Engineer: The target is a putative Se/S carrier protein-like domain-containing protein from Bacillota, possibly just one domain of it: MEEYGLTTFKSTQFALQGESILKEEKIIFKTIPTPREVSQSCGLALLFGIDDIEEVKNLIEEKRLNIDGLYKYTKENHRAKAEKIL

The starting nanobody, numbered sequentially along its chain, is: QVQLVESGGGLVQPGGSLRLSCAASGFALNEFYNYWVRQAPGKGPEWLSHMNSTGRQIKYTDSVKGRFTISRDNAKNTLYLQMNSLKPDDTAVYYCVAEYPLDARITYWGQGTQVTVSS

Structure prediction before any mutation:
């Protein structure tokens, strides 16, 4: 079972700003196409480690990220689930 | 060429202190989650402490909380475990572990350092 943090965005511009902030904070991430389990956001999402969720949540609360949603994203046996945190 | 080397173990009396070091080479510790894990004779591994890549999120198991402190020096690429108020039950081989946040199959283990707490 693979577990991740995932942020989605309302626009590509917000996603690009998110990339810059995570790089600045030294949080390890990659940019992926928004998973189909969370299809109501823009086409880019940021994927990061499960143990970095609290740190990303703090950035959101500080208004440094403009997200559509924050999720726990899990993958097991070719299935994926997005559990909304914010 | 990837390597984690623990050091600083030894024999210490109950109530004493030790500081373990884990020097990493071939990769940067601050790009990985870092752990200390111990294994006592005849027992399974016990995951003692965790530090995320940034160093800002730290966790401890209840058995060591308040006595052990994880820290990292990014310039030296070295992880530390300060162990205070040592008890005979702390006797074990101590390992440092580095796990990549985006792919846990990329996980490195040191070879361990022995800590013995005895009168």

Analyst: All structures and outcomes here are computed, and none has been checked by experiment.

Engineer: The first step pairs Y35D in the binder's CDR1 with H50T in CDR2. What happens?

Analyst: The modelled interface deteriorates. Binder His50 hydrogen-bonds to and rests against target Asp51, which the shorter threonine only grazes. Tyr35 brushes the same aspartate, while Asp35 has no lasting contact, and binder Glu31 comes off target Ile28. The lost bond or the added negative charge could be responsible, so neither change can be singled out.

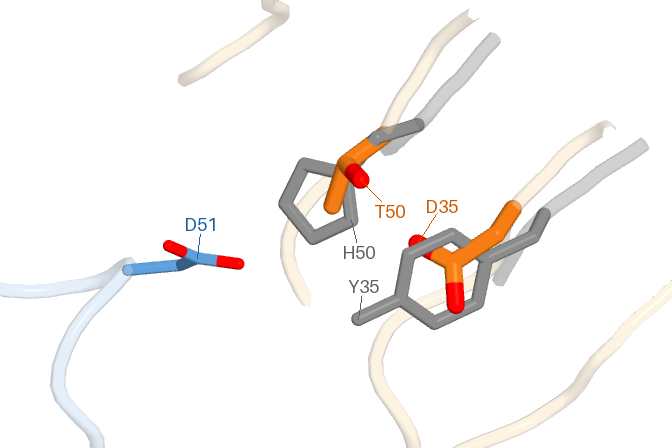
H50T and Y35D beside target Asp51, with old side chains gray, new ones orange and target residues blue. Throughout, dashed lines are the polar contacts of just the one model drawn; the description keeps to bonds found in a majority of the models.

Engineer: What about Y33L in CDR1 together with T54I in CDR2?

Analyst: That pair is computed to be strongly unfavorable, with no reliable placement of the binder. In the incumbent, still the starting design, Tyr33 hydrogen-bonds to the target's backbone at Gly49, Ile50 and Asp51, and also to Asp52. Thr54 lies against target Ile27 and Glu55, hydrogen-bonding to the latter. Leucine and isoleucine lack the hydroxyls for such bonds, a plausible cause.

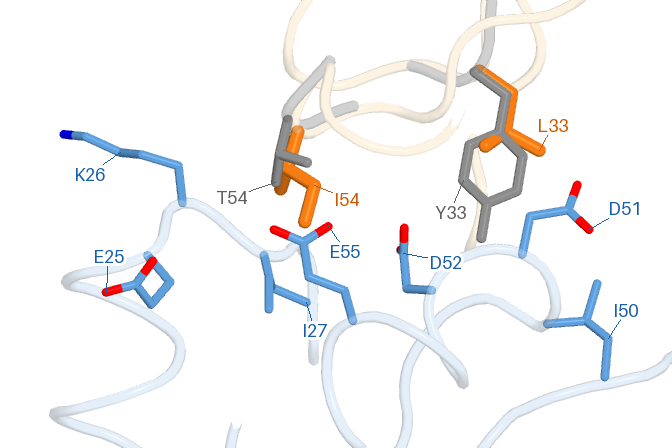
Y33L and T54I laid onto the earlier design's pose, near target Ile27, Asp51, Asp52 and Glu55.

Engineer: And in CDR3, Y100F with L102W?

Analyst: The modelled interface deteriorates sharply, and the binder's position becomes uncertain. Tyr100 sits on target Ile28, while Leu102 nestles against Ile28, Phe29, Lys30 and Phe48. Tryptophan may be too bulky for that largely hydrophobic patch, though this step alone cannot separate it from the loss of tyrosine's hydroxyl.

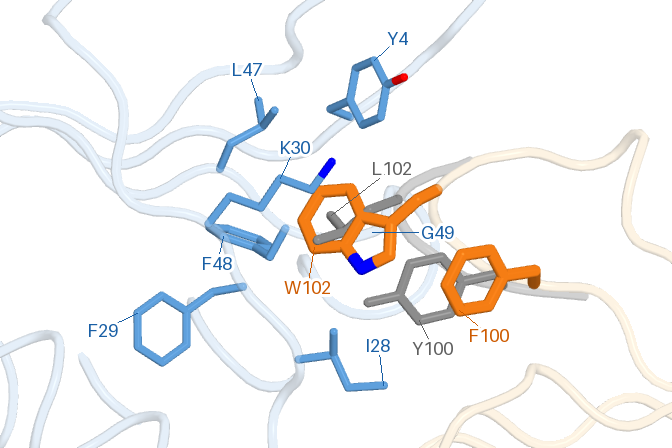
L102W and Y100F, with target residues including Ile28, Phe29, Lys30 and Phe48.

Engineer: How does E99K, also in CDR3, fare by itself?

Analyst: It is computed to be favorable and gives a new incumbent. The contacts don't explain why: neither Glu99 nor Lys99 touches the target consistently, and binder His50 even loses its packing against Asp51. The target face carries Asp51, Asp52, Glu54 and Glu55, so replacing a negative charge with a positive one might help from a distance.

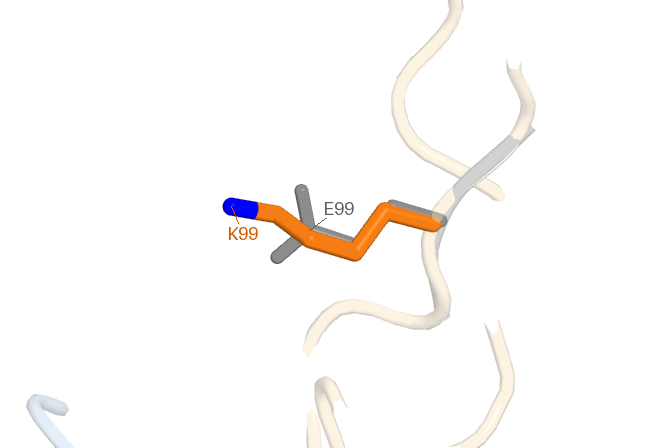
E99K, with no target residue close enough to be drawn.

Engineer: With Lys99 in place, what do Y35F in CDR1 and L102M in CDR3 do?

Analyst: The combination is computed to be unfavorable. Phe35 skims target Asp51 much as the tyrosine does. Met102 keeps Phe48 but gives up leucine's contacts with Ile28 and Phe29, reaching target Tyr4, Lys30 and Leu47 instead. Binder Glu31 also leaves Ile28. A looser hold on that loop may be the cost, but two changes are involved.

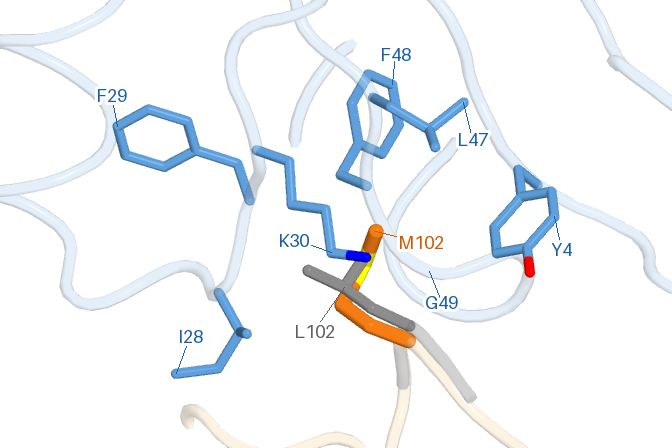
L102M among target Tyr4, Ile28, Phe29, Lys30, Leu47 and Phe48.

Engineer: Suppose R56Y in CDR2 is combined with Y100F in CDR3.

Analyst: The modelled interface improves, and both changes enter the incumbent. Arg56 forms a salt bridge with target Glu55, whereas Tyr56 spreads across Glu54, Glu55 and Asn58 on the target's helix. Binder Asn52 gains a hydrogen bond to the backbone of Asp51, and Gln57 eases off Glu54. Phe100 rests on Ile28 just as tyrosine does.

A broad ring may suit this helix better than a flexible charged chain, although the credit cannot be divided. Since Phe100 is tolerated here, tryptophan becomes the likelier cause of the earlier CDR3 setback.

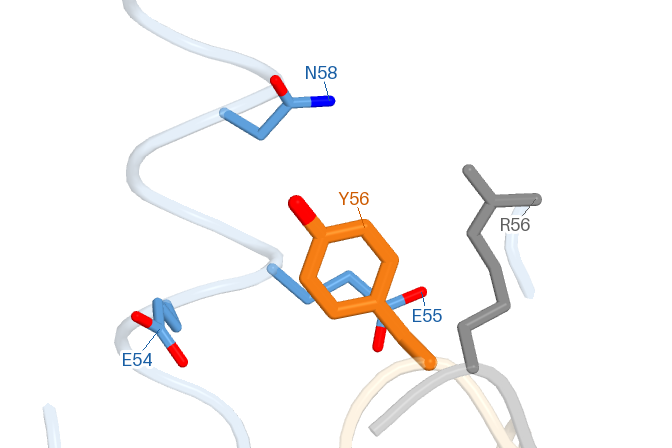
R56Y beside target Glu54, Glu55 and Asn58.

Engineer: Does F32Y in CDR1 make a difference?

Analyst: The modelled interface is essentially unchanged, and the incumbent keeps Phe32. Neither ring makes a persistent contact with the target, so the added hydroxyl apparently has nothing there to bond with.

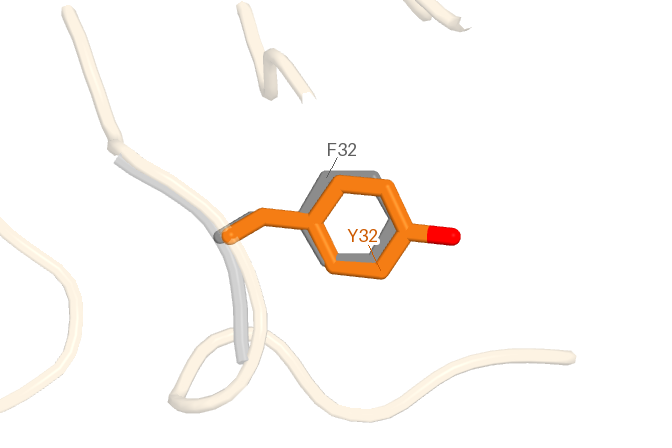
F32Y, with no target residue near enough to show.

Engineer: What comes of S53A in CDR2?

Analyst: This change is computed to be unfavorable. Ser53 only lightly touches target Ile28 and Asp52, and alanine has no stable contact at all. Such faint contacts explain little. The serine hydroxyl might help shape the loop between binder Asn52 and Thr54, both of which hydrogen-bond to the target.

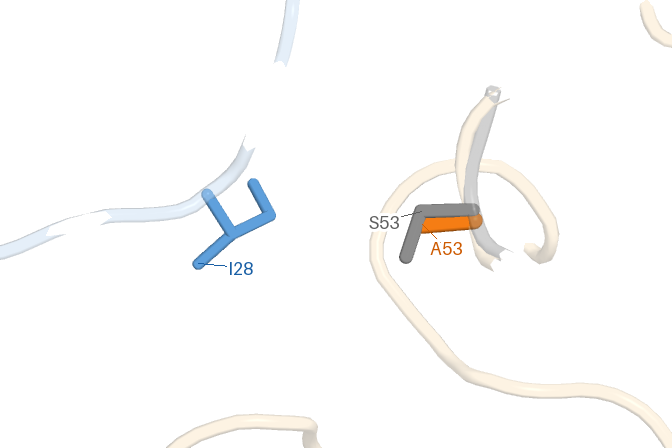
S53A near target Ile28.

Engineer: Further along CDR2, how about Q57L?

Analyst: The modelled interface improves, so Leu57 joins Lys99, Tyr56 and Phe100 in the incumbent. Gln57 merely grazes target Asp51 and Glu54, while leucine settles against Asp51. Even an acidic residue offers carbon atoms to pack on, and leucine probably supplies a closer fit where glutamine's amide has no hydrogen bond to the target to lose.

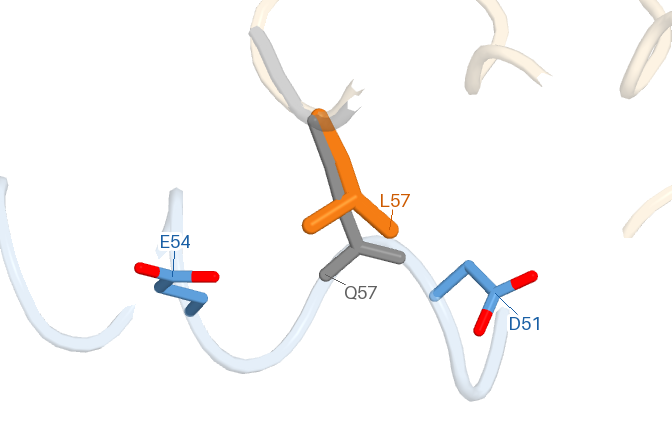
Q57L with target Asp51 and Glu54.

Engineer: Back in CDR1, what is the effect of Y33F?

Analyst: The modelled interface deteriorates. Phenylalanine preserves the ring's packing on target Gly49, Asp51 and Asp52, but the hydrogen bonds to the backbone of Gly49, Ile50 and Asp51, and to Asp52, all disappear. The two side chains differ only by a hydroxyl, which makes this good evidence that the group matters in the prediction.

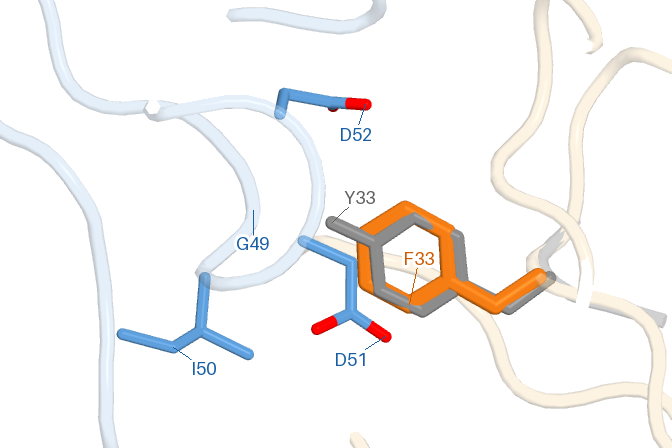
Y33F against target Gly49, Ile50, Asp51 and Asp52.

Engineer: And Y33K at the same position?

Analyst: Lysine is computed to be highly unfavorable. It makes a salt bridge with target Asp51, and binder Tyr56 picks up a hydrogen bond to Asn58, but Tyr33's packing and hydrogen bonds are gone. Complementary charge seems a poor substitute for a ring that fits the start of this helix and bonds to its backbone.

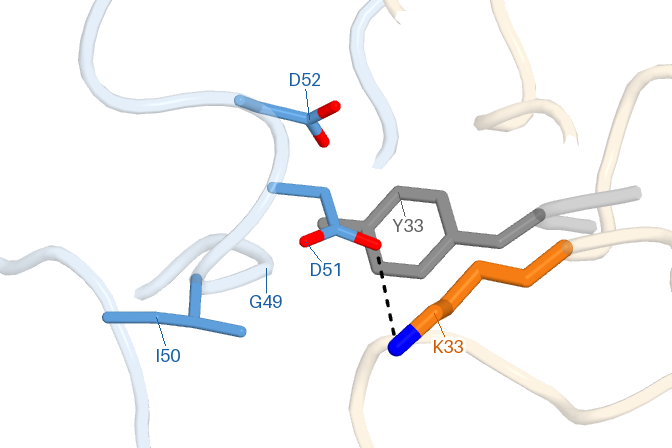
Y33K with target Gly49, Ile50, Asp51 and Asp52.

Engineer: What if Y33G comes with L57Y in CDR2?

Analyst: The modelled interface deteriorates. Gly33 has no side chain and keeps no regular contact with the target. Tyr57 lies against target Glu54 in place of leucine's Asp51, and binder His50 regains its packing on Asp51. Losing Tyr33 is the likely cost. The drop is smaller than with lysine, perhaps because an empty space is easier to accommodate than an ill-fitting charge, but the second change clouds that comparison.

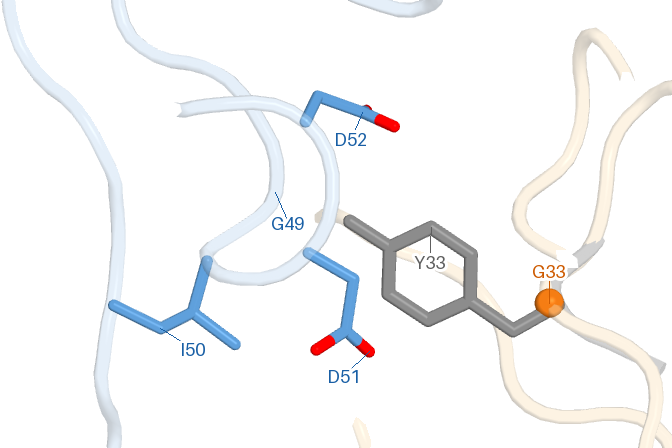
Y33G beside target Gly49, Ile50, Asp51 and Asp52.

Engineer: How does T54D in CDR2 turn out?

Analyst: The modelled interface deteriorates severely. Threonine's hydrogen bond to target Glu55 and its packing on Ile27 and Glu55 vanish. Asp54 touches Lys26 instead and puts a negative charge close to Glu55, which probably repels it.

The disturbance spreads: binder Asn52 loses its bond to Glu55, Tyr33 its bond to the Ile50 backbone, and Tyr56 its contact with Glu54. Binder Tyr35 gains a hydrogen bond to Asp51 and Arg105 a salt bridge with target Glu2, but binder Asp103 also ends up near that like-charged glutamate.

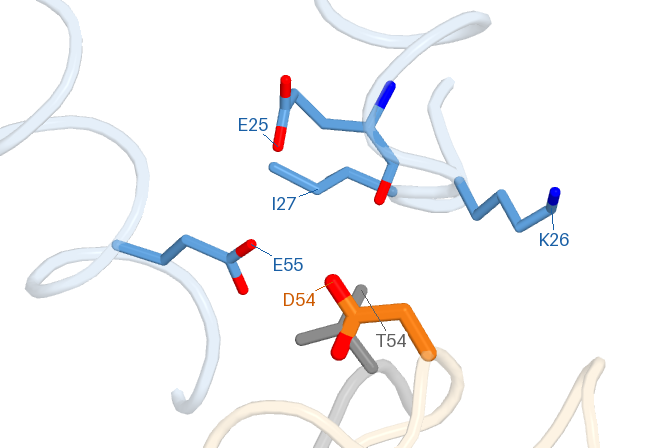
T54D among target Glu25, Lys26, Ile27 and Glu55.

Engineer: What does L102K do in CDR3?

Analyst: It is computed to be very unfavorable, leaving no trustworthy model of the complex. Leu102 covers target Ile28, Phe29, Lys30 and Phe48. Lysine would bring a charge onto a mostly nonpolar patch, near the target's own positive Lys30, which is a likely source of the trouble.

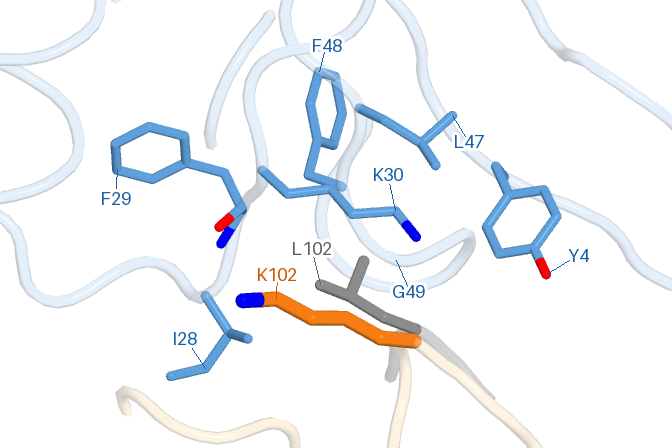
L102K laid onto the earlier design's pose, near target Ile28, Phe29, Lys30 and Phe48.

Engineer: And N52Y in CDR2?

Analyst: Here the modelled interface deteriorates drastically, with no dependable binding position. The small amide of binder Asn52 hydrogen-bonds to the backbone of target Asp51 and to Asp52 and Glu55. Tyrosine probably cannot fit the same space or reproduce that geometry, even though it carries a hydroxyl.

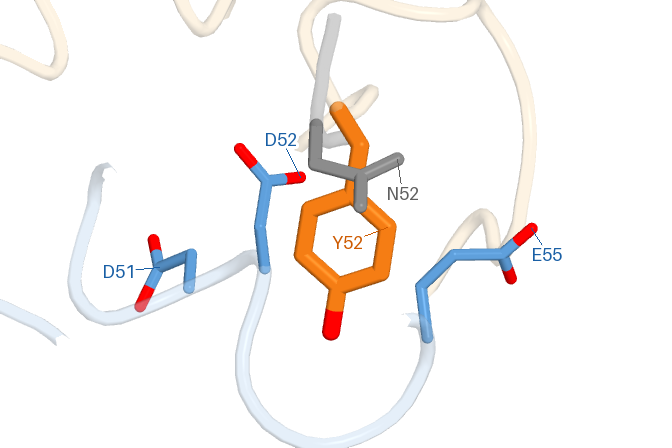
N52Y with target Asp51, Asp52 and Glu55.

Engineer: What happens with L102M on its own?

Analyst: Methionine is computed to be unfavorable. Again it trades target Ile28 and Phe29 for Tyr4 and Leu47, while touching Lys30 and Phe48. The change could therefore account for the earlier decline without Y35F. Being hydrophobic is apparently not enough, and leucine's compact, branched shape seems to fit this patch better.

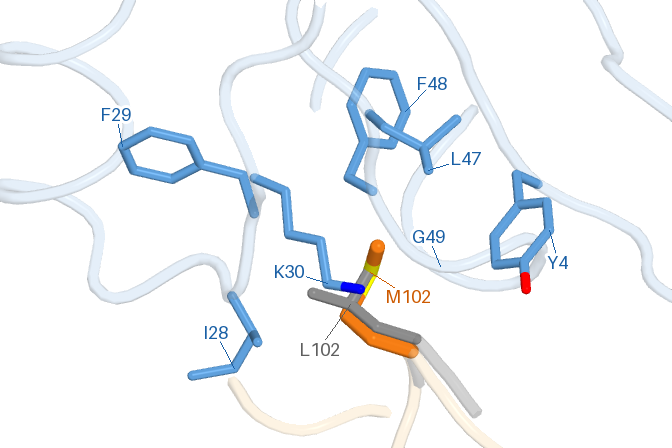
L102M with target Tyr4, Ile28, Phe29, Lys30, Leu47 and Phe48.

Engineer: Which design is best overall?

Analyst: The incumbent carrying R56Y, Q57L, E99K and Y100F. Its modelled interface is confidently predicted and greatly improved over the start. Its sequence is: QVQLVESGGGLVQPGGSLRLSCAASGFALNEFYNYWVRQAPGKGPEWLSHMNSTGYLIKYTDSVKGRFTISRDNAKNTLYLQMNSLKPDDTAVYYCVAKFPLDARITYWGQGTQVTVSS

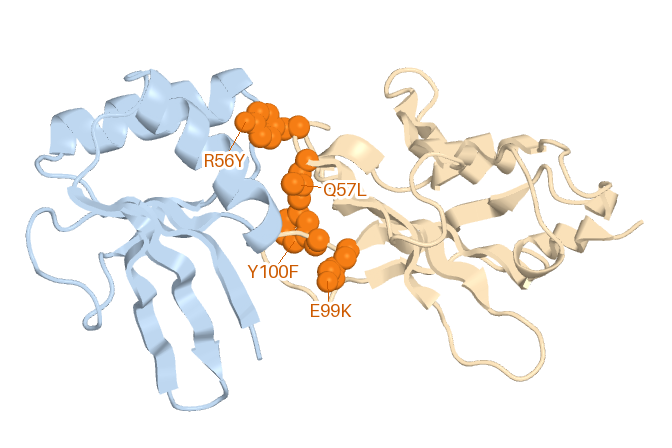
The whole final complex, with the target pale blue, the binder pale orange and side chains that differ from the start as orange spheres.

Engineer: So what does this target want from a binder?

Analyst: The predictions favor precise hydrogen bonding to its acidic helix. That means tyrosine at binder position 33, with both ring and hydroxyl, and small, neutral polar side chains at Asn52, Ser53 and Thr54. His50 adds a bond to target Asp51, although it is only changed as part of a pair. Around these, Leu57 packs on Asp51 and Tyr56 lies along the helix, the latter's benefit being seen only together with Phe100.

On the neighboring hydrophobic patch, the predictions favor leucine at binder position 102, with Phe100, Pro101 and Glu31 also resting on target Ile28. Lysine is preferred to glutamate at position 99, despite making no steady contact.

They argue against an acid at binder position 54, a bulky ring at 52, removing the hydroxyl at 33 or 53, and lysine, methionine or probably tryptophan at 102. They also discourage giving up Tyr33 for a salt bridge, however acidic the target looks.